# Nanobody substitutions against an EndoU domain-containing protein

The target is an EndoU domain-containing protein from Gammaproteobacteria.

Target sequence: MDPWGLFGCGPQAKQHILYGDSTGGGHMHPGMPGKTTFPVSWDAKKIISEVDDILNSPSTTWFAQKGNGGAFTKSGDVATWGAWEIRDGVQIRVVYQPGIGRVVTAFPDSGPIPTLSRAK

Starting nanobody, numbered sequentially along the chain: QVQLVESGGGLVQAGGSLRLSCAASGRTFSFDLMGWFRQAQGKEREFVATIDWSDGKTYYTNSVKGRFTISRDDATNTVYLQMNSLKPEDTAIYYCAAIVIRVKGRGRYLPIRHYWGQGTQVTVSS

Computed backbone of the complex, before any changes:
Amino acid sequence: MDPWGLFGCGPQAKQHILYGDSTGGGHMHPGMPGKTTFPVSWDAKKIISEVDDILNSPSTTWFAQKGNGGAFTKSGDVATWGAWEIRDGVQIRVVYQPGIGRVVTAFPDSGPIPTLSRAK
Amino acid sequence: QVQLVESGGGLVQAGGSLRLSCAASGRTFSFDLMGWFRQAQGKEREFVATIDWSDGKTYYTNSVKGRFTISRDDATNTVYLQMNSLKPEDTAIYYCAAIVIRVKGRGRYLPIRHYWGQGTQVTVSS
Repeated sequence: MDPWGLFGCGPQAKQHILYGDSTGGGHMHPGMPGKTTFPVSWDAKKIISEVDDILNSPSTTWFAQKGNGGAFTKSGDVATWGAWEIRDGVQIRVVYQPGIGRVVTAFPDSGPIPTLSRAK
Repeated sequence: QVQLVESGGGLVQAGGSLRLSCAASGRTFSFDLMGWFRQAQGKEREFVATIDWSDGKTYYTNSVKGRFTISRDDATNTVYLQMNSLKPEDTAIYYCAAIVIRVKGRGRYLPIRHYWGQGTQVTVSS
């Protein structure tokens, strides 16, 4: 646990990602029903460290999910960004709210990565 | 590199006021959002207030609206948090933060960097 409160998964994000809660989640093996799961060899520490590394890496490419690329929408709602990054053969999707520094969730996502062919 | 240095924290009685400052420095200094987060002992870090550097728009968490005001001084690359009508529940370490977005509007490529200060303690006694 990082006692400094810096960018990274907080306790609620860790619970959601690893074990799940009333809103979903539960991606650590064996996983909640219907959820993609990280490899069985990945324990809680490994999963969270990879998610936090994606969040803090200068090479991570972020895509606007809610909003048009700022930290807040025009209406003042918190924007949501997504990243798709491969770590040790696993494509991980991280969902992040930069305006308030909050990781919403992260999970293995083998779906297509967004491309520039759909933007400008 | 961007460095953030907070000041202005301290002990104050309930109902009192404090003004926090956060000076940003660095050789190639540019950011899109700057603001304040806080962390009370045993709790998660929470958003307090931010200012969008491009247009000066401000955003506040509900519990501080009407009591806290964020402002900026472009000449000194400094952001301020004026905290009025302080309550014991405002007691926390207050962190300055900056978010730099290198490339905008491309849809796929939004490189981002996060910078944090070291924090300044605010203690509000009853």

All structures and outcomes here come from computational predictions of the interface, not from measurements.

## Tyr115Arg

What happens when Tyr115 in the starting nanobody's CDR3 becomes arginine?

Prediction: Binding is expected to stay about the same. The starting design has no reliably modelled position on the target. Arg115 rests against the target's Pro3 and Trp4, but with no clear benefit, so the starting design remains the baseline.

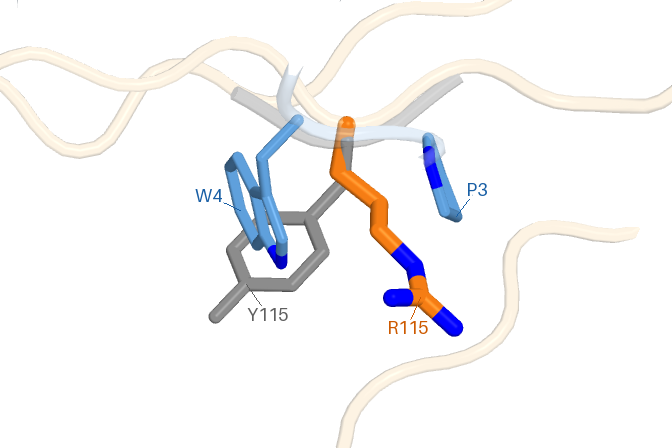
Tyr115Arg near target Pro3 and Trp4, with the old binder overlaid on the new pose and the old side chain gray, the new one orange and target residues blue. Each close-up shows one of several predicted models, with close polar atoms joined by dashes; the description keeps to bonds found in a majority of the models.

## Thr50Asp

How does an aspartate in place of CDR2's Thr50 fare?

Prediction: Thr50Asp is predicted to diminish binding and is dropped. It replaces a neutral, branched side chain with a charged one, but neither version docks convincingly, so contacts cannot explain the loss.

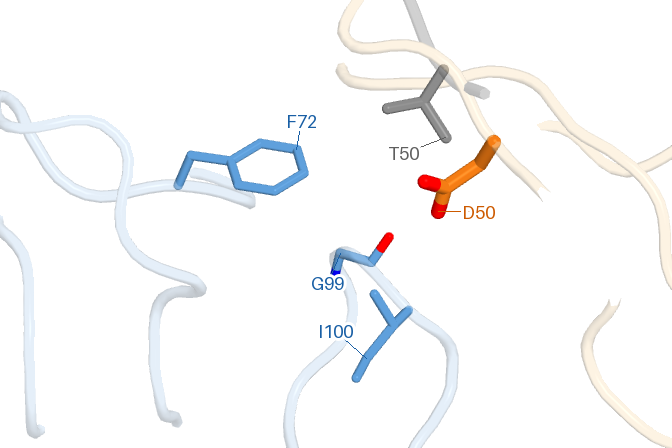
Thr50Asp with target Phe72, Gly99 and Ile100.

## His114Ile

What follows from exchanging His114 in CDR3 for isoleucine?

Prediction: The exchange is predicted to diminish binding, and histidine stays. Isoleucine lacks histidine's ring and hydrogen-bonding nitrogens, though with both placements uncertain, no particular contact can be blamed.

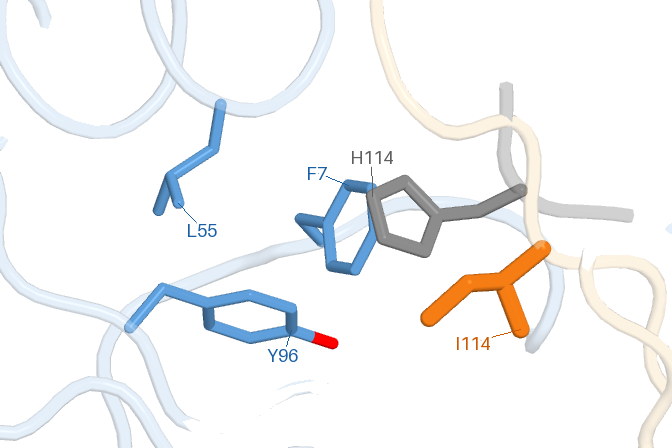
His114Ile with target Phe7, Leu55 and Tyr96.

## Arg106Phe and Arg108Trp

What if these two CDR3 arginines both become aromatic?

Prediction: Predicted binding hardly changes. Trading two positive charges for rings leaves the nanobody's placement unresolved, and the pair is not adopted.

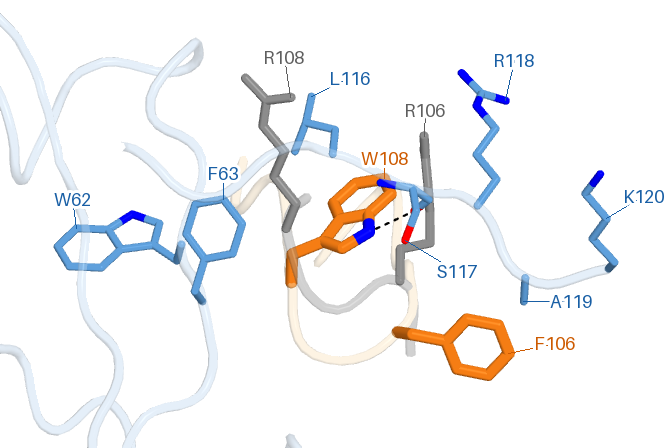
Arg106Phe and Arg108Trp with target Trp62, Phe63 and Leu116 through Lys120.

## Arg108Trp and Leu110Ala

How does Arg108Trp perform alongside Leu110Ala, also in CDR3?

Prediction: Together they are predicted to boost binding greatly, and this candidate becomes the baseline. The previously unsettled nanobody now has a defined pose. Trp108 and Ala110 form backbone-to-backbone hydrogen bonds with the target's Ala64 and Trp62, respectively, and Ala110 nestles against target Trp81.

CDR3 thus pairs with a target strand, an approach that the small alanine may permit where leucine would crowd it. Trp108 brought no gain alongside Phe106, which hints that Ala110 matters, but neither substitution is tested alone.

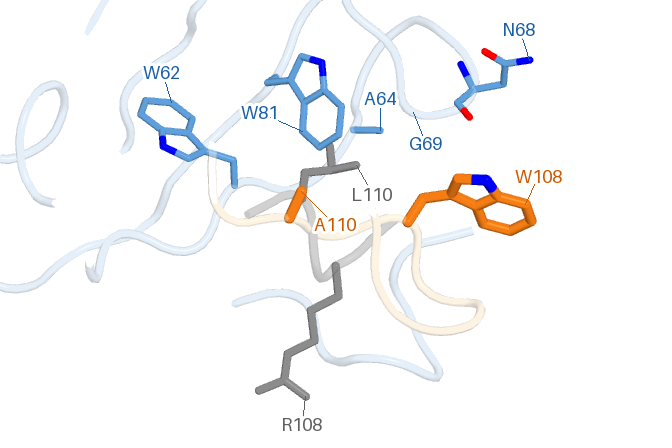
Arg108Trp and Leu110Ala with target Trp62, Ala64 and Trp81, the old binder overlaid on the new pose.

## Leu33Tyr

What does tyrosine do in place of Leu33 in CDR1?

Prediction: Leu33Tyr is predicted to boost binding and joins the baseline. Leucine lay against target Gly99. Tyrosine instead meets Ala71 and Phe72 and hydrogen-bonds to the Ala71 backbone, so its ring and hydroxyl both appear to suit this target loop.

Elsewhere, binder Thr50 gives up a hydrogen bond to the Gly99 backbone and takes over from binder Asp52 against Phe72. Binder Ile112 gains contact with target Pro98, while binder Glu44 loses its salt bridge to target Lys14.

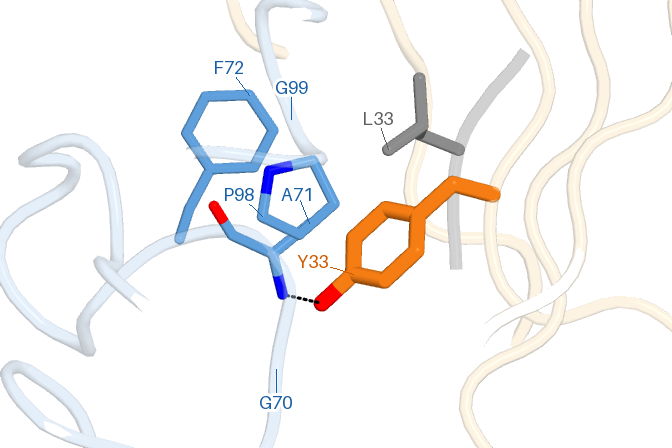
Leu33Tyr with target Ala71, Phe72, Pro98 and Gly99.

## Ile99Leu and Tyr109Ile

What comes of making both substitutions in CDR3?

Prediction: The pair is predicted to boost binding, and both are carried forward. Ile99 only grazed the target's Pro98 and Gly99, whereas Leu99 sits firmly against Pro98. Ile109 keeps tyrosine's contact with target Phe63 but not with Thr61. Binder Ile101 also loses touch with target Ala71, and binder Trp108 with target Arg118. A closer nonpolar fit at Pro98 may outweigh these losses, though the credit cannot be divided.

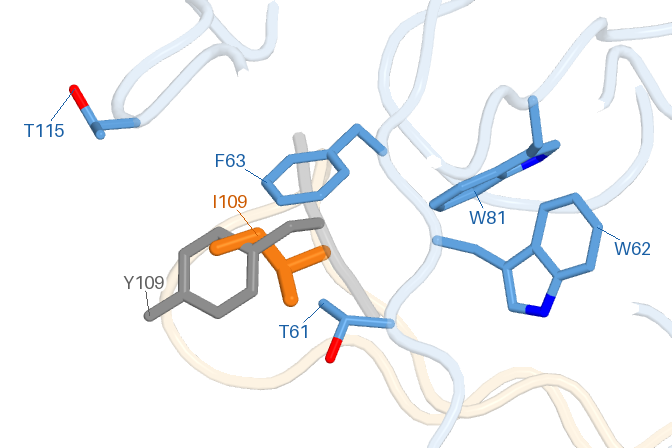
Tyr109Ile with target Thr61, Trp62, Phe63 and Trp81.

## Ile101Pro

How does the baseline respond to proline at CDR3 position 101?

Prediction: A steep fall in binding is predicted, so Ile101 stays. Isoleucine leans on target Trp81, while the proline candidate has no dependable pose. Proline's shorter reach and constrained backbone could both disturb that hydrophobic contact.

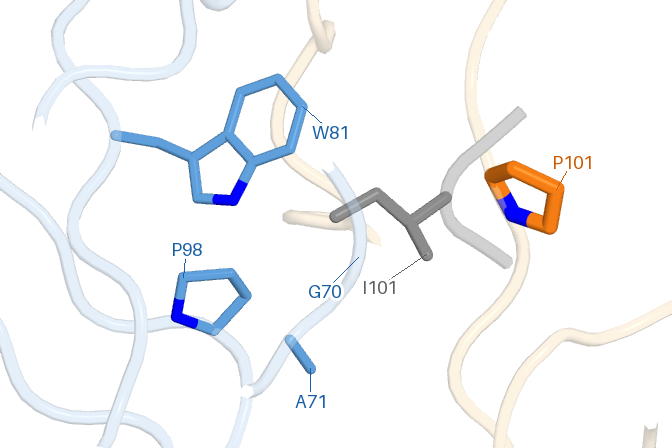
Ile101Pro overlaid on the earlier design's pose, with target Ala71, Trp81 and Pro98.

## Thr50Ser

What is the effect of serine in place of Thr50 in CDR2?

Prediction: Thr50Ser is predicted to diminish binding sharply and is set aside. Threonine presses against target Phe72, but serine only brushes it, and the pose shifts. Since serine retains the hydroxyl, the missing methyl group probably matters. Aspartate, unfavorable earlier, also lacks it.

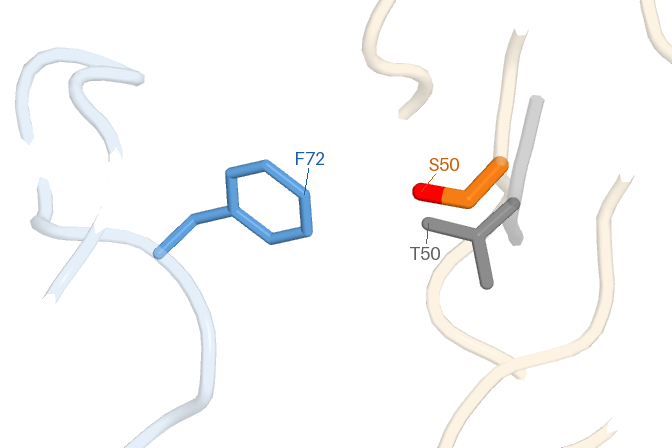
Thr50Ser with target Phe72.

## Tyr115Phe

What happens when Tyr115 in CDR3 loses its hydroxyl?

Prediction: Tyr115Phe leaves predicted binding essentially unchanged, and the baseline stands. Neither ring makes lasting contact with the target, which is consistent with the hydroxyl being dispensable.

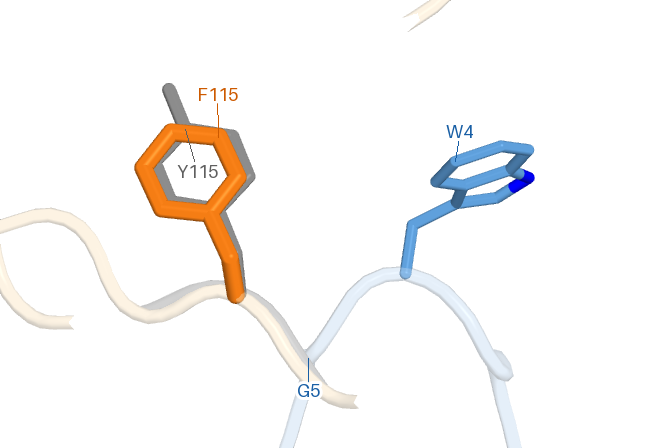
Tyr115Phe with target Trp4 and Gly5.

## Ile101Ser

How does serine compare with isoleucine at CDR3 position 101?

Prediction: Serine is predicted to diminish binding severely, and Ile101 is retained. The contact with target Trp81 disappears and the pose moves. Binder Leu99 leaves target Pro98, and binder Trp108 and Ala110 lose their backbone bonds to the target strand. Taken with the proline result, this suggests that a sizable hydrophobic side chain here supports the wider CDR3 interface.

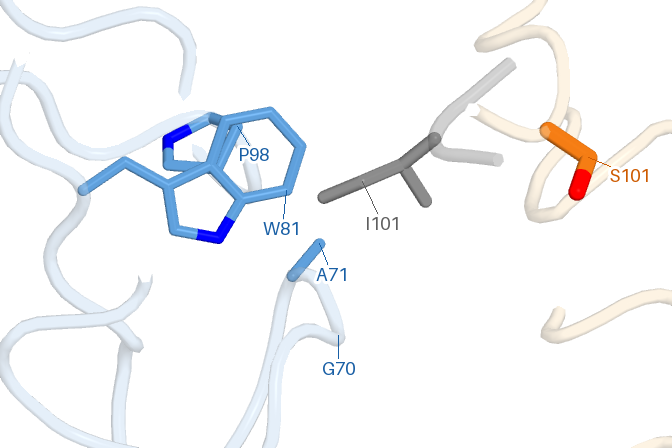
Ile101Ser with target Ala71, Trp81 and Pro98.

## Arg113Ile

What does replacing CDR3's Arg113 with isoleucine do?

Prediction: Little change in binding is expected, so the baseline keeps arginine. Arg113 only skims target Pro58, and isoleucine has no persistent target contact, suggesting that the charge contributes little. Binder Trp108 picks up target Lys120 without evident benefit.

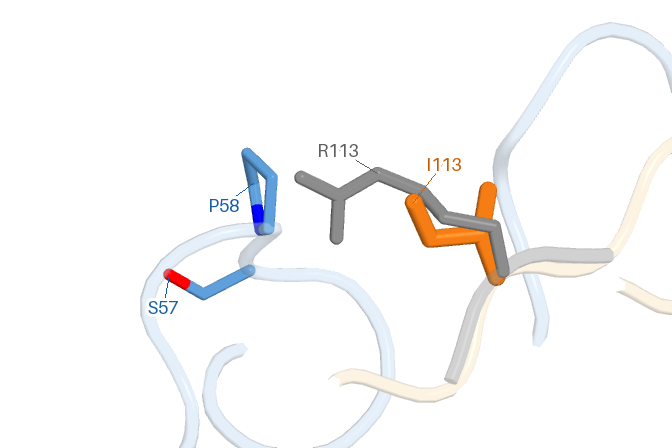
Arg113Ile with target Ser57 and Pro58.

## Arg113Phe

And what about phenylalanine at the same position?

Prediction: Arg113Phe is predicted to diminish binding and is discarded. Like arginine, the ring makes only glancing contact with target Pro58, and binder Ile101 even regains target Ala71. These contacts do not account for the decline.

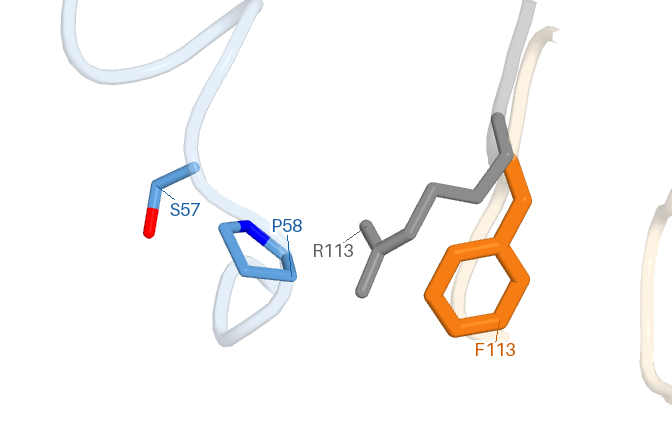
Arg113Phe with target Ser57 and Pro58.

## Tyr33Arg

How does arginine fare in place of Tyr33 in CDR1?

Prediction: The substitution is predicted to diminish binding greatly, so tyrosine remains. Tyr33 fits against target Ala71 and Phe72 and bonds to the Ala71 backbone, whereas the arginine candidate cannot be placed reliably. Arginine can donate hydrogen bonds, but its flexible, charged chain seems a poor match for this largely nonpolar patch.

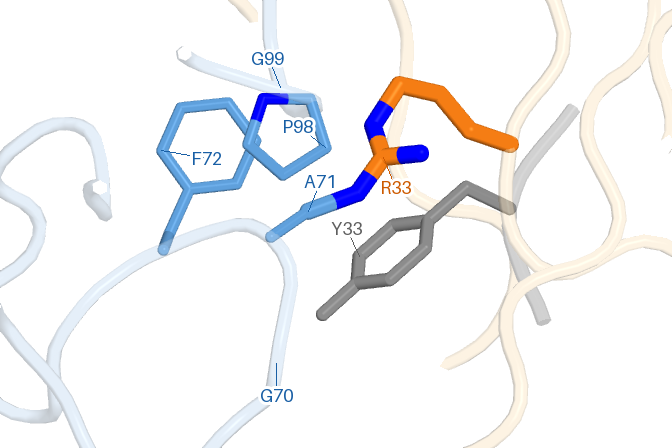
Tyr33Arg with target Ala71, Phe72, Pro98 and Gly99.

## Tyr33Met and His114Phe

What results from methionine at CDR1 position 33 together with phenylalanine at CDR3 position 114?

Prediction: Much weaker binding is predicted, and neither substitution is kept. Met33 loses tyrosine's hydrogen bond and Phe72 contact, only brushing target Ala71, Pro98 and Gly99. Phe114 keeps histidine's contacts with target Tyr96 and Pro98 and adds Phe7 and Gly101, but forfeits the hydrogen bond to Tyr96.

Binder Glu44 and Thr50 also part from target Gly10 and Phe72, respectively. Added nonpolar contact may fail to repay the lost bonds, but either substitution could be responsible.

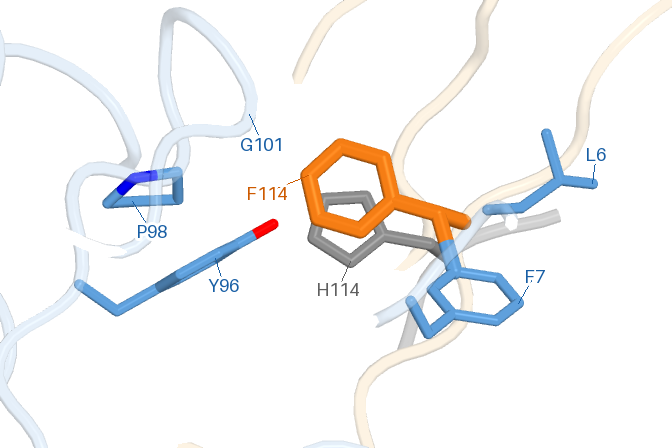
His114Phe with target Phe7, Tyr96, Pro98 and Gly101.

## Ala110Asp and Arg113Met

What happens when CDR3 takes aspartate at 110 and methionine at 113?

Prediction: This combination is predicted to diminish binding strongly, leaving the baseline as it is. Asp110 loses alanine's backbone bond to target Trp62 and its contact with Trp81, merely grazing Thr60. Met113 lacks even arginine's light touch on target Pro58.

The pose shifts, and binder Trp108, Ile109 and Ile112 lose their links to target Ala64, Phe63 and Pro98, respectively. New contacts from binder Trp108 to target Trp62 and binder Pro111 to target Pro58 do not compensate. A charge beside Trp81 is a plausible cause, although it is not tested alone.

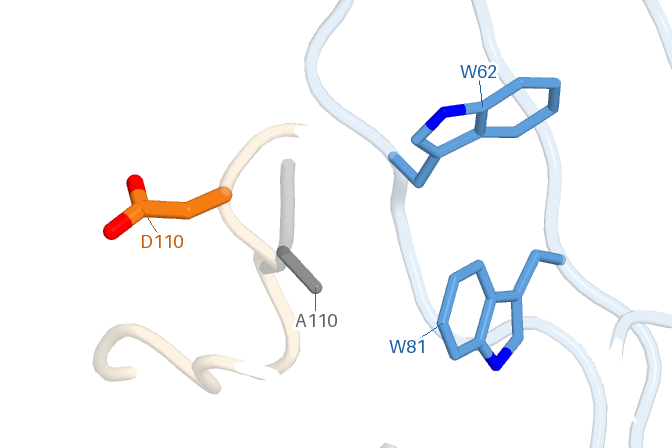
Ala110Asp with target Trp62 and Trp81.

## Pro111Thr

What is the effect of threonine in place of Pro111 in CDR3?

Prediction: Pro111Thr is predicted to boost binding and becomes part of the baseline. Proline just reached target Thr60, while threonine lightly touches Pro58, Ser59, Thr60 and Trp62. Binder Ile101 regains target Ala71, and binder Lys104 forms a hydrogen bond to target Thr61. Because threonine's own contacts are faint, the gain may come from freeing the backbone so that CDR3 settles more closely.

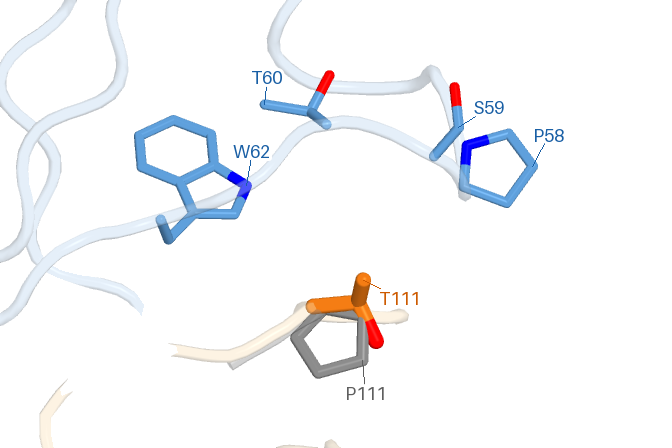
Pro111Thr with target Pro58, Ser59, Thr60 and Trp62.

## What this target wants from a binder

The best design carries Leu33Tyr, Ile99Leu, Arg108Trp, Tyr109Ile, Leu110Ala and Pro111Thr. It has a confidently modelled interface and is predicted to bind far better than the starting nanobody.

Final sequence: QVQLVESGGGLVQAGGSLRLSCAASGRTFSFDYMGWFRQAQGKEREFVATIDWSDGKTYYTNSVKGRFTISRDDATNTVYLQMNSLKPEDTAIYYCAALVIRVKGRGWIATIRHYWGQGTQVTVSS

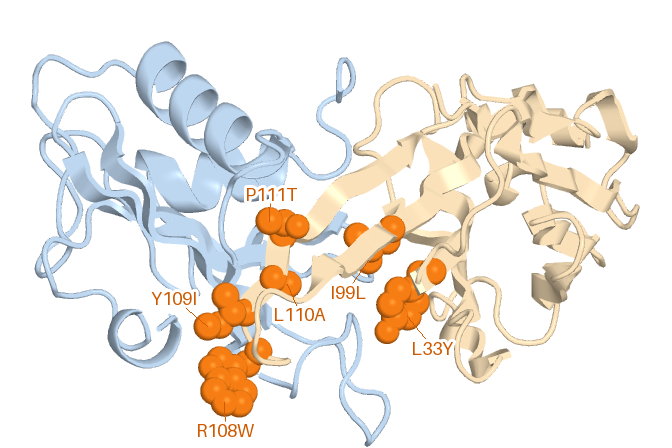
The final complex, with the target pale blue, the binder pale orange and side chains that differ from the start as orange spheres.

The predictions favor a CDR3 that pairs its backbone, at Trp108 and Ala110, with the target strand running from Trp62 to Ala64. Around this pairing they favor a small nonpolar residue at binder position 110 and a larger hydrophobic one at 101, both against target Trp81, with threonine over proline at 111. Aliphatic side chains at binder positions 99, 109 and 112 cover target Pro98, Phe63 and Trp62, while binder His114 both contacts and hydrogen-bonds to target Tyr96.

At the target's Ala71 and Phe72, the favored partners are binder Tyr33, with its ring and hydroxyl, and Thr50, with its methyl group. The nanobody framework extends the interface through contacts not probed by substitution, including Phe37 and Phe47 against target Ile100, Tyr95 against target Trp4 and Trp116 against target Phe7.

The predictions argue against proline or serine at binder position 101, serine or aspartate at 50, arginine at 33, phenylalanine at 113 and isoleucine at 114. Met33, Phe114 and Asp110 are also suspect, though each appears only in a pair. None of the substitutions tried at 113 or 115 offers a predicted gain.